# Designing a minibinder against ribonuclease VapC

The target is ribonuclease VapC from Actinomycetes: MILVLDASAAAEVLIGSQRGRAAADLIADADLYAPQHLAVEVMSVLRGWVLGSEITAERARTALIHLEQLDIHWMDVPPLLDAAWTLRNSISAYDAVYVALAEALDCRVVTFDRRLARASSRCIVP

The starting binder has 65 residues: VSVREIEDPGELQNVVKAYAQQVGLTEDDLRDESVRRYGEEKLEDLTVEQLQEFAAALEAEFLAR

Here is the predicted structure of the unmutated complex.
């Protein structure tokens, strides 16, 4: 099963949260794809949790190190921009790239972002 | 996980198309390459083994850039 993984789901999986374990079960046997900017977005999510005192800086750093353990097929962003641009009226630029990749692969996006899930029927919320 | 381990033909066809897009092939370019390699215009007419080979070749081209 091919799936696109977004930053909200990736970050939860990496820290081993309760819903992160649900996402981990969903993706356990999946072939994971993501655009290159996922790495920076995961860092941004983890940073927000550290600044909000939800996790320690040490736990966030460990999560970032473990990102490579997800065995993600990294995709370049520029080839996805034409498809992502068509979504500009309903989906943010960063999120549209995930949806554009899922369109190219004809697959679902695993996310905890409910606004993205409402904007695109390709989303699956674990 | 290697694209050579994917066994579902529909998933393999989608991986071929995605890597073709990534390396800058148009739909016409991909069709011509499929004919050149395997004698088939349509990806759905390729065997699972041919699709695995095609996906791996396009992935290798993508990674070599």
């Amino acid at each position: 099963m091919i799936l696109v993984l977004d930053a909200s789901a990736a970050a939860e999986v990496l820290i081993g949260s309760q819903r992160g374990r649900a996402a981990a079960d969903l993706i356990a046997d999946a072939d994971l794809y993501a655009p290159q900017h996922l790495a920076v977005e995961v860092m941004s999510v983890l940073r927000g949790w550290v600044l909000g005192s939800e996790i320690t800086a040490e736990r966030a750093r460990t999560a970032l190190i473990h990102l490579e353990q997800l065995d993600i097929h990294w995709m370049d962003v520029p080839p996805l921009l034409d498809a992502a641009w068509t979504l500009r009226n309903s989906i943010s630029a960063y999120d549209a790239v995930y949806v554009a990749l899922a369109e190219a692969l004809d697959c679902r996006v695993v996310t905890f972002d409910r606004r993205l899930a409402r904007a695109s029927s390709r989303c699956i919320v674990p | 996980v290697s694209v050579r381990e994917i066994e579902d033909p529909g998933e393999l066809q989608n991986v071929v198309k995605a890597y073709a897009q990534q390396v800058g092939l148009t739909e016409d370019d991909l069709r011509d390459e499929s004919v050149r390699r395997y004698g088939e215009e349509k990806l759905e007419d390729l065997t699972v083994e041919q699709l695995q080979e095609f996906a791996a070749a396009l992935e290798a081209e993508f990674l070599a850039r």

Nothing here was measured; both the structures and the outcomes are computed predictions.

## Along helix 1

Is a candidate carrying E11I/E59P better than, worse than or tied with the starting binder, our initial template?

Result: Predicted to be worse. In the template, the binder's Glu11 rests against target Met1 and Ile2 and hydrogen-bonds to their backbone, while Glu59 in helix 3 only grazes target His73. The candidate cannot be placed reliably on the target. Isoleucine has no side-chain group for hydrogen bonding and proline tends to disrupt helices, so either edit could be responsible.

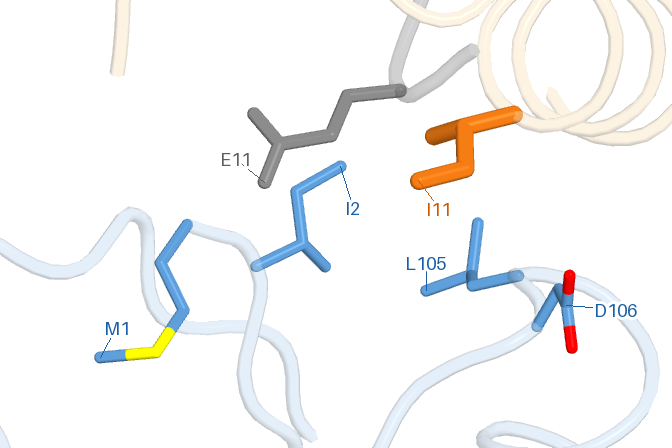
E11I near target Met1, Ile2 and Leu105, with the old side chain gray, the new one orange and target residues blue. These views use one predicted model apiece and draw its polar contacts as dashes; the text goes by what most predictions agree on, which may be fewer bonds.

What would you expect N14I to do to binding, if anything?

Result: It is predicted to weaken it. The binder's Asn14 lies against target Leu105 and hydrogen-bonds to its backbone. With isoleucine, the bound arrangement becomes uncertain. A hydrophobic residue might seem a natural neighbor for leucine, but the amide's hydrogen bond is probably worth more here.

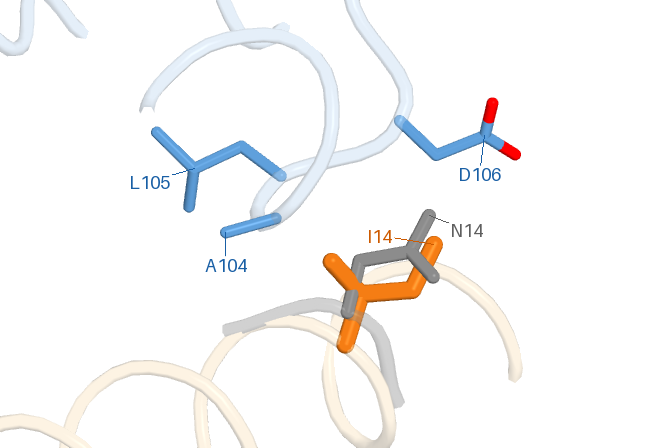
N14I beside target Ala104, Leu105 and Asp106.

How does Q22G change binding?

Result: It erodes predicted binding. The binder's Gln22 contacts target Met75 and Asp76 and hydrogen-bonds to the Asp76 backbone. The candidate has no dependable placement. Glycine removes the side chain and makes a helix less stable, and both effects may contribute.

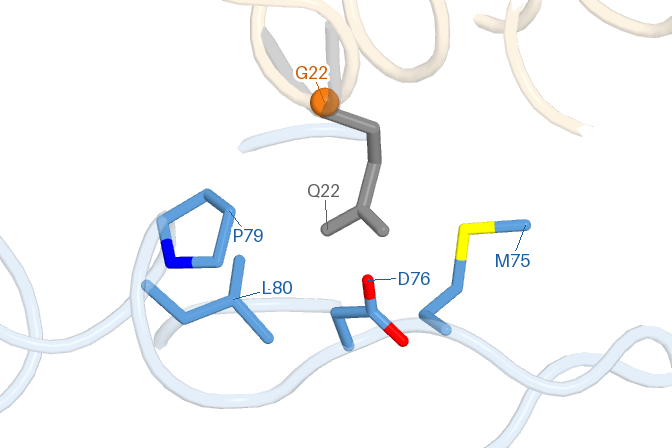
Q22G laid onto the template's pose, near target Met75, Asp76 and Pro79.

## The N-terminal loop and helix 3

Does V1E strengthen the binder's hold on the target?

Result: No, predicted binding stays roughly where it was. Val1, at the tip of the binder's N-terminal loop, touches target Asp31 and bonds through its own backbone to target His73. Glu1 gives up those contacts and sits near the like charge of target Asp71, while binder Glu11 is no longer close to target Asp31. One repulsion may simply replace another, and the template stays the same.

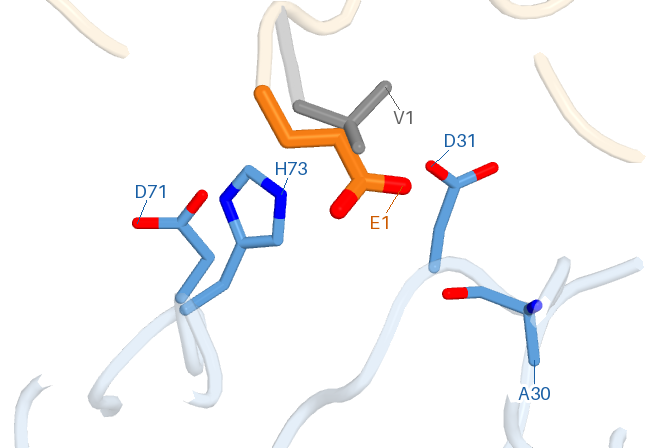
V1E among target Asp31, Asp71 and His73.

Were the binder to carry F62R, how would it fare relative to the template?

Result: Far better, by prediction. Phe62, in binder helix 3, sets an uncharged ring against the acidic target Asp76. Arg62 keeps that contact and adds a salt bridge to Asp76 and a hydrogen bond to the backbone of target Trp74. A long, positive hydrogen-bond donor appears to suit this patch.

Elsewhere, binder Val1 trades its backbone bond for packing against target Asp71 and His73, and binder Glu5 comes near target Asp31. F62R is carried forward in the new template.

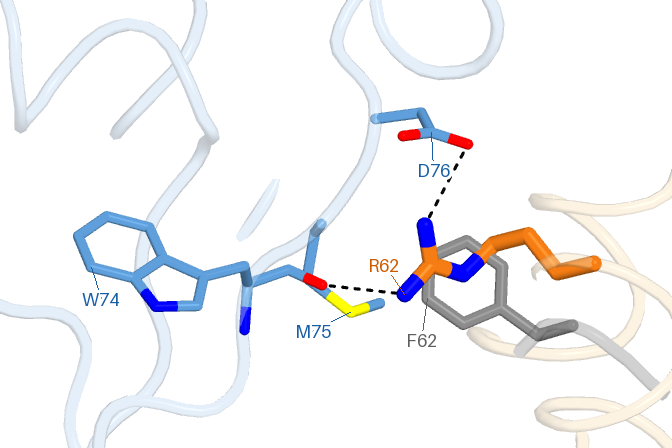
F62R beside target Trp74, Met75 and Asp76.

Does I6W weaken binding?

Result: Yes, the predicted loss is large. Ile6, in the binder's N-terminal loop, rests against target Asp31. With tryptophan there, no trustworthy bound structure emerges. The double ring may be too bulky for the space between loop and target.

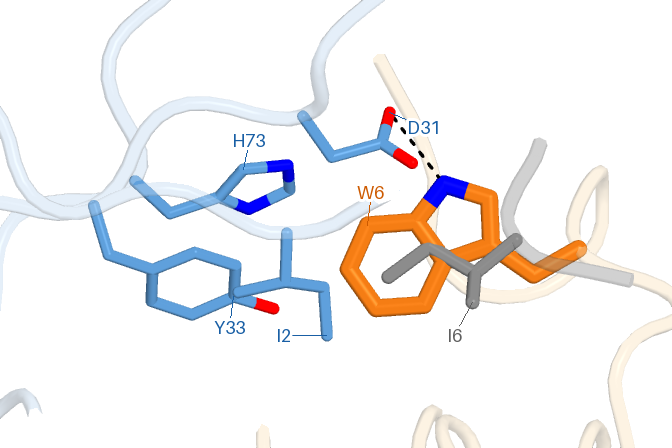
I6W near target Ile2, Asp31, Tyr33 and His73.

Which label fits V1R/R62F: better, worse or tie?

Result: Worse, as computed. The binder's Arg1 forms a salt bridge with target Asp31 and backbone hydrogen bonds to target Asp71 and His73, where valine only packed. Binder Phe62 touches target Trp74 and Asp76 but lacks arginine's hydrogen bond and salt bridge. That loss plausibly outweighs the gains, although this pair alone cannot separate the edits. The template keeps Val1 and Arg62.

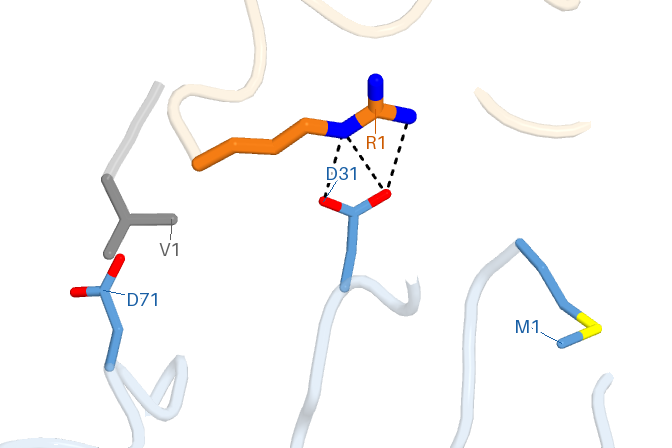
V1R near target Met1, Asp31 and Asp71, with the old binder laid onto the new pose.

## The helices facing target Met75 and its neighbors

What effect, if any, would you expect A18L/Q21K to have on binding?

Result: It is predicted to strengthen it greatly. In binder helix 1, the small Ala18 touches target Ala104 and Leu105. Leu18 reaches into a hydrophobic patch formed by target Tyr33, Met75, Leu101 and Leu105. Binder Lys21 lies against target Pro79, whose backbone Gln21 had hydrogen-bonded, and binder Tyr19 gains a hydrogen bond to target His73.

Burying leucine among nonpolar side chains is an attractive explanation, but neither edit is tested alone, so the credit belongs to the pair. Both join F62R in the template.

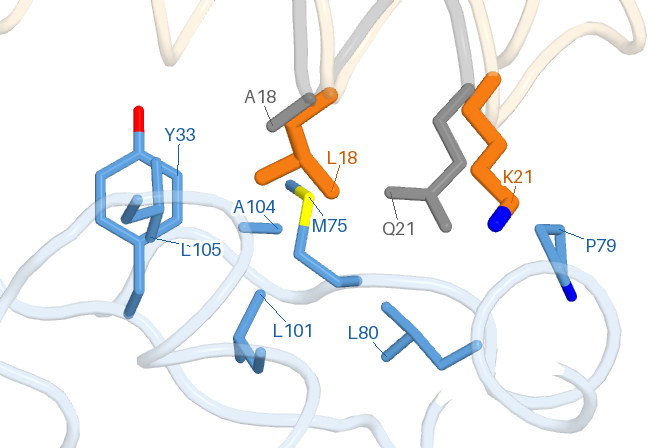
A18L/Q21K facing target Tyr33, Met75, Pro79, Leu101 and Leu105.

Briefly, how does R62F alone change binding on this template?

Result: It sharply erodes modelled binding. The binder's Phe62 leans on target Met75 and Asp76, but the salt bridge to Asp76 and the bond to the target's Trp74 backbone disappear. Binder Val1 picks up backbone hydrogen bonds without making up the difference. This single edit supports the view that arginine's polar contacts matter more here than aromatic packing.

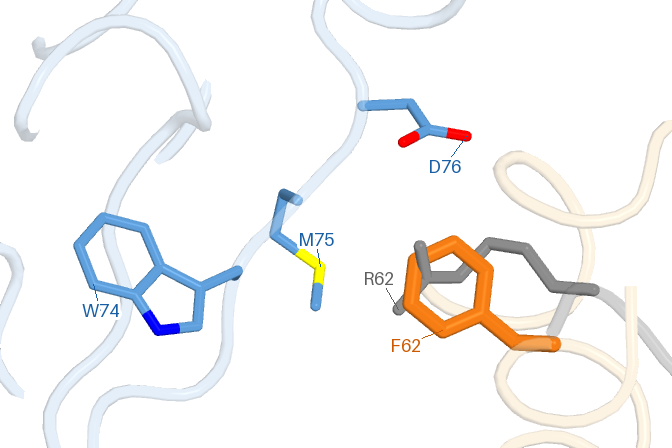
R62F beside target Trp74, Met75 and Asp76.

Does E11K tighten the binder's grip?

Result: No, predicted binding gets weaker. The binder's Glu11 contacts target Met1 and Ile2 and bonds to the Ile2 backbone. Lys11 still touches Ile2, but leaves Met1 and bonds to the backbone of target Asp106 instead. Glutamate accepts hydrogen bonds whereas lysine donates them, so the start of the target chain may prefer an acceptor.

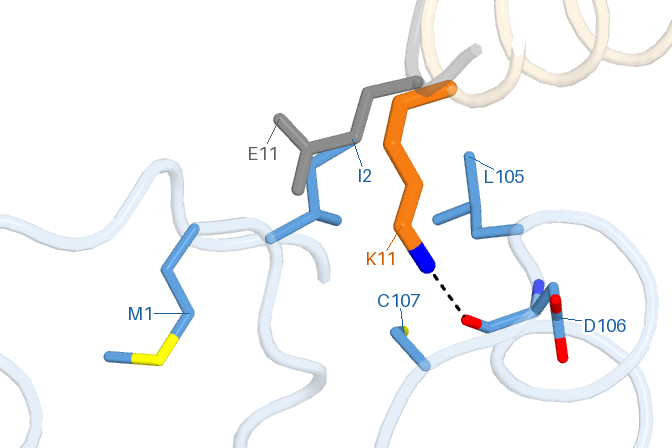
E11K near target Met1, Ile2 and Asp106.

If the binder carried L18M/K21M, how would it compare with the template?

Result: It is expected to fare far worse. The binder's Met18 keeps leucine's contacts with target Tyr33, Met75 and Leu105 but loses Leu101. Binder Met21 touches target Pro79, as lysine did. Flexible methionine may fill the hydrophobic patch less snugly than branched leucine, or the loss of lysine's charge may matter; the pair leaves this open.

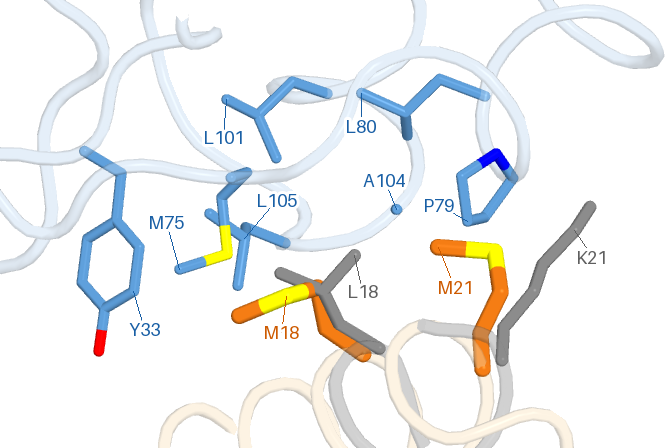
L18M/K21M facing target Tyr33, Met75, Pro79, Leu101 and Leu105.

## Around target Ile2 and Asp31

Does V1R on its own weaken binding?

Result: No, predicted binding looks essentially unaffected. In place of valine's packing against target Asp71 and His73, the binder's Arg1 makes a salt bridge with target Asp31, a hydrogen bond to the backbone of target Asp29 and a bond from its own backbone to His73. Binder Tyr19 loses its bond to that histidine. New contacts at a mobile chain end may be worth little, and the template retains Val1.

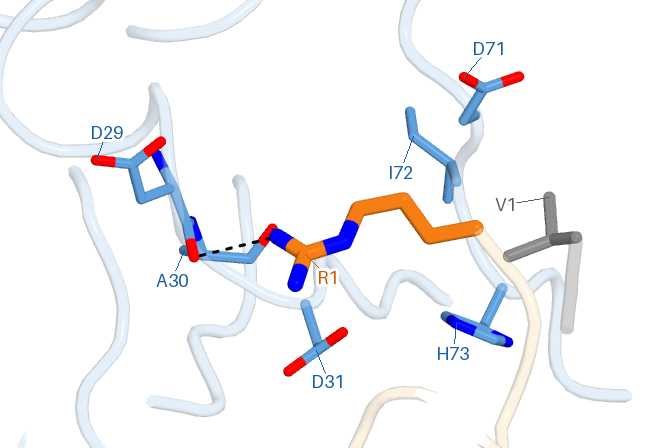
V1R among target Asp29, Asp31, Asp71 and His73.

Would you tag the I6V candidate as better, worse or a tie?

Result: Far worse, in the prediction. The binder's Val6 touches target Ile2 and Asp31, just as Ile6 does in this template, though binder Glu11 loses contact with target Met1. Valine is one carbon smaller and may fit more loosely, but the contacts hardly explain so large a drop.

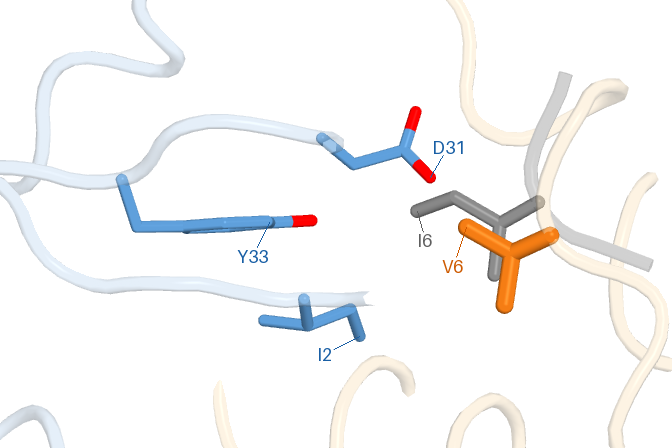
I6V beside target Ile2, Asp31 and Tyr33.

What do you suppose V1N/E11L does to binding strength?

Result: It is predicted to weaken it greatly. The binder's Asn1 stays against target His73 and hydrogen-bonds to the backbone of target Asp71. Binder Leu11 still touches target Ile2, but loses glutamate's bond to that residue's backbone and its contact with target Met1. Since position 1 tolerates other edits, E11L is the likelier cause, although it is not isolated.

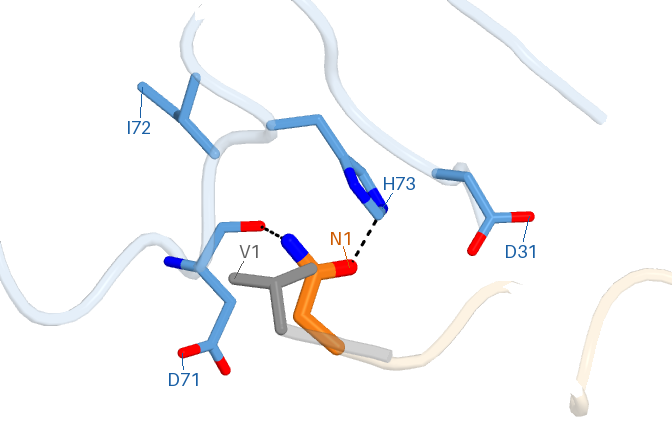
V1N near target Asp31, Asp71 and His73.

Put simply, how does I6L alter binding?

Result: It reduces computed binding. Leucine at binder position 6 meets the same target residues as isoleucine, Ile2 and Asp31, so the contacts do not account for the loss. The two side chains match in size and differ in branching. Together with the valine and tryptophan candidates, this suggests that both size and shape count.

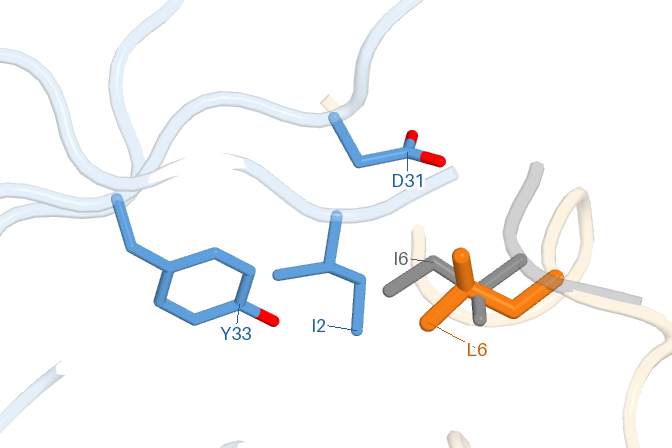
I6L beside target Ile2, Asp31 and Tyr33.

## Between target Ile2 and Leu105

Does V15I give the binder a stronger hold?

Result: No, modelled binding gets much weaker. Val15, in binder helix 1, only brushes target Ile2, Tyr33 and Leu105. Ile15 makes fuller contact with Ile2, while binder Val1 shifts toward target Asp31. Light contact need not mean spare room: the extra carbon may disturb how the helix sits, though the contacts do not establish that.

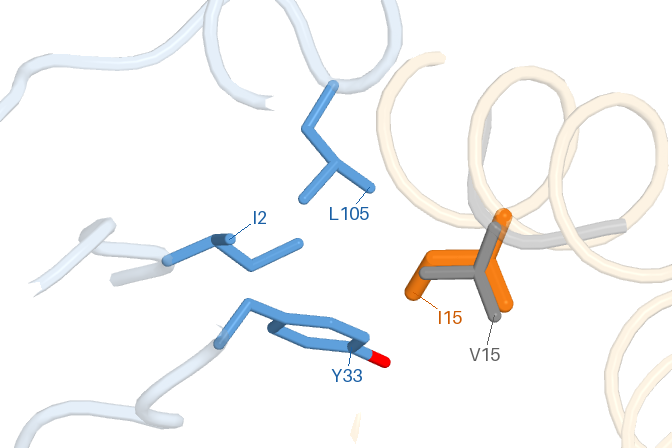
V15I facing target Ile2, Tyr33 and Leu105.

Were the binder to carry N14V, where would it stand against the template?

Result: Far worse, according to the prediction. The template's Asn14 both touches target Leu105 and bonds to its backbone, whereas the candidate has no convincing placement. Like isoleucine earlier, valine lacks an amide and branches close to the backbone, which is awkward in a helix. Either feature could explain both losses.

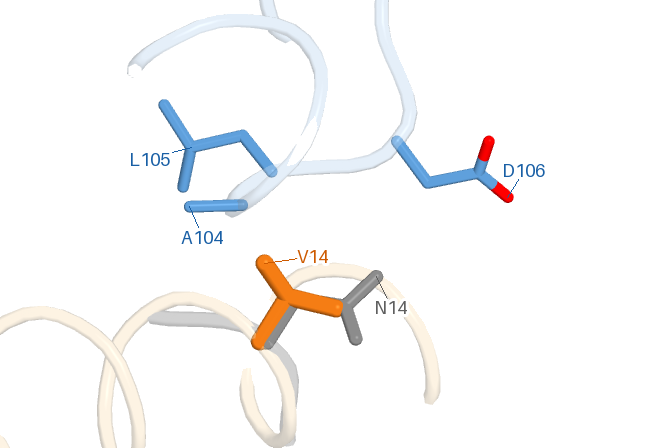
N14V laid onto the template's pose, beside target Ala104, Leu105 and Asp106.

Does I6N/E11V weaken binding?

Result: Yes, predicted binding falls steeply. The binder's Asn6 hydrogen-bonds to target Asp31 but gives up isoleucine's packing against that residue and target Ile2. Binder Val11 keeps contact with Ile2 while losing glutamate's hydrogen bond and its contact with target Met1. Each position seems to receive the chemistry that suits the other, though their shares of the loss are unknown.

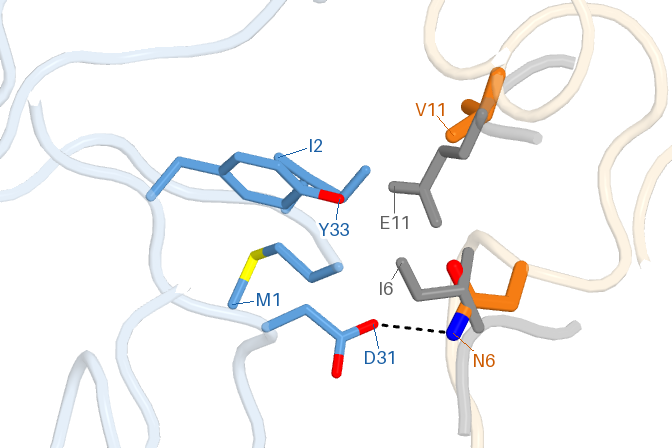
I6N/E11V near target Met1, Ile2, Asp31 and Tyr33.

Is the V15R/L18G candidate better, worse or tied?

Result: Computed to be far worse, with no reliable bound arrangement. Arginine puts a long, charged side chain where binder Val15 skims a largely nonpolar surface. Glycine removes the side chain with which binder Leu18 reaches target Tyr33, Met75, Leu101 and Leu105, and may loosen the helix. Either edit could be enough.

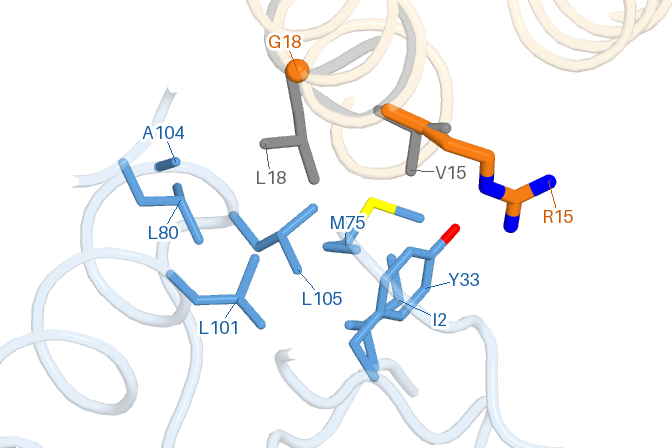
V15R/L18G laid onto the template's pose, facing target Ile2, Tyr33, Met75, Leu101 and Leu105.

## The whole interface

The best design carries A18L/Q21K/F62R. It has a confidently modelled interface and is predicted to bind far better than the starting binder.

Its sequence is: VSVREIEDPGELQNVVKLYAKQVGLTEDDLRDESVRRYGEEKLEDLTVEQLQEFAAALEAERLAR

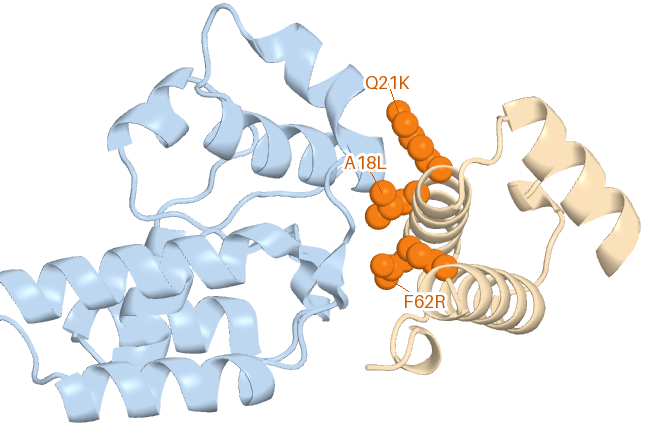
The final complex, with the target pale blue, the binder pale orange and side chains that differ from the start as orange spheres.

The predictions favor a hydrophobic center surrounded by polar contacts, many to the target's backbone. At the center, binder Leu18 meets target Tyr33, Met75, Leu101 and Leu105; its benefit is seen together with Lys21, which rests on target Pro79. Binder Tyr19, never varied, lies against target Tyr33 and Met75 and hydrogen-bonds to Tyr33 and His73.

Around that center, the favored binder residues are a positive Arg62 for target Asp76 and the Trp74 backbone, an acidic Glu11 for the backbone of target Ile2, and the amides Asn14 and Gln22 for the backbones of target Leu105 and Asp76, respectively. Close nonpolar fit appears to matter at binder Ile6 and Val15, while position 1 accepts either charge without clear gain.

The predictions argue against replacing those polar side chains with hydrophobic ones, reversing the charge at binder position 11, putting glycine on the binding face of helix 1, and changing size or shape at binder positions 6 and 15, where even one carbon is costly.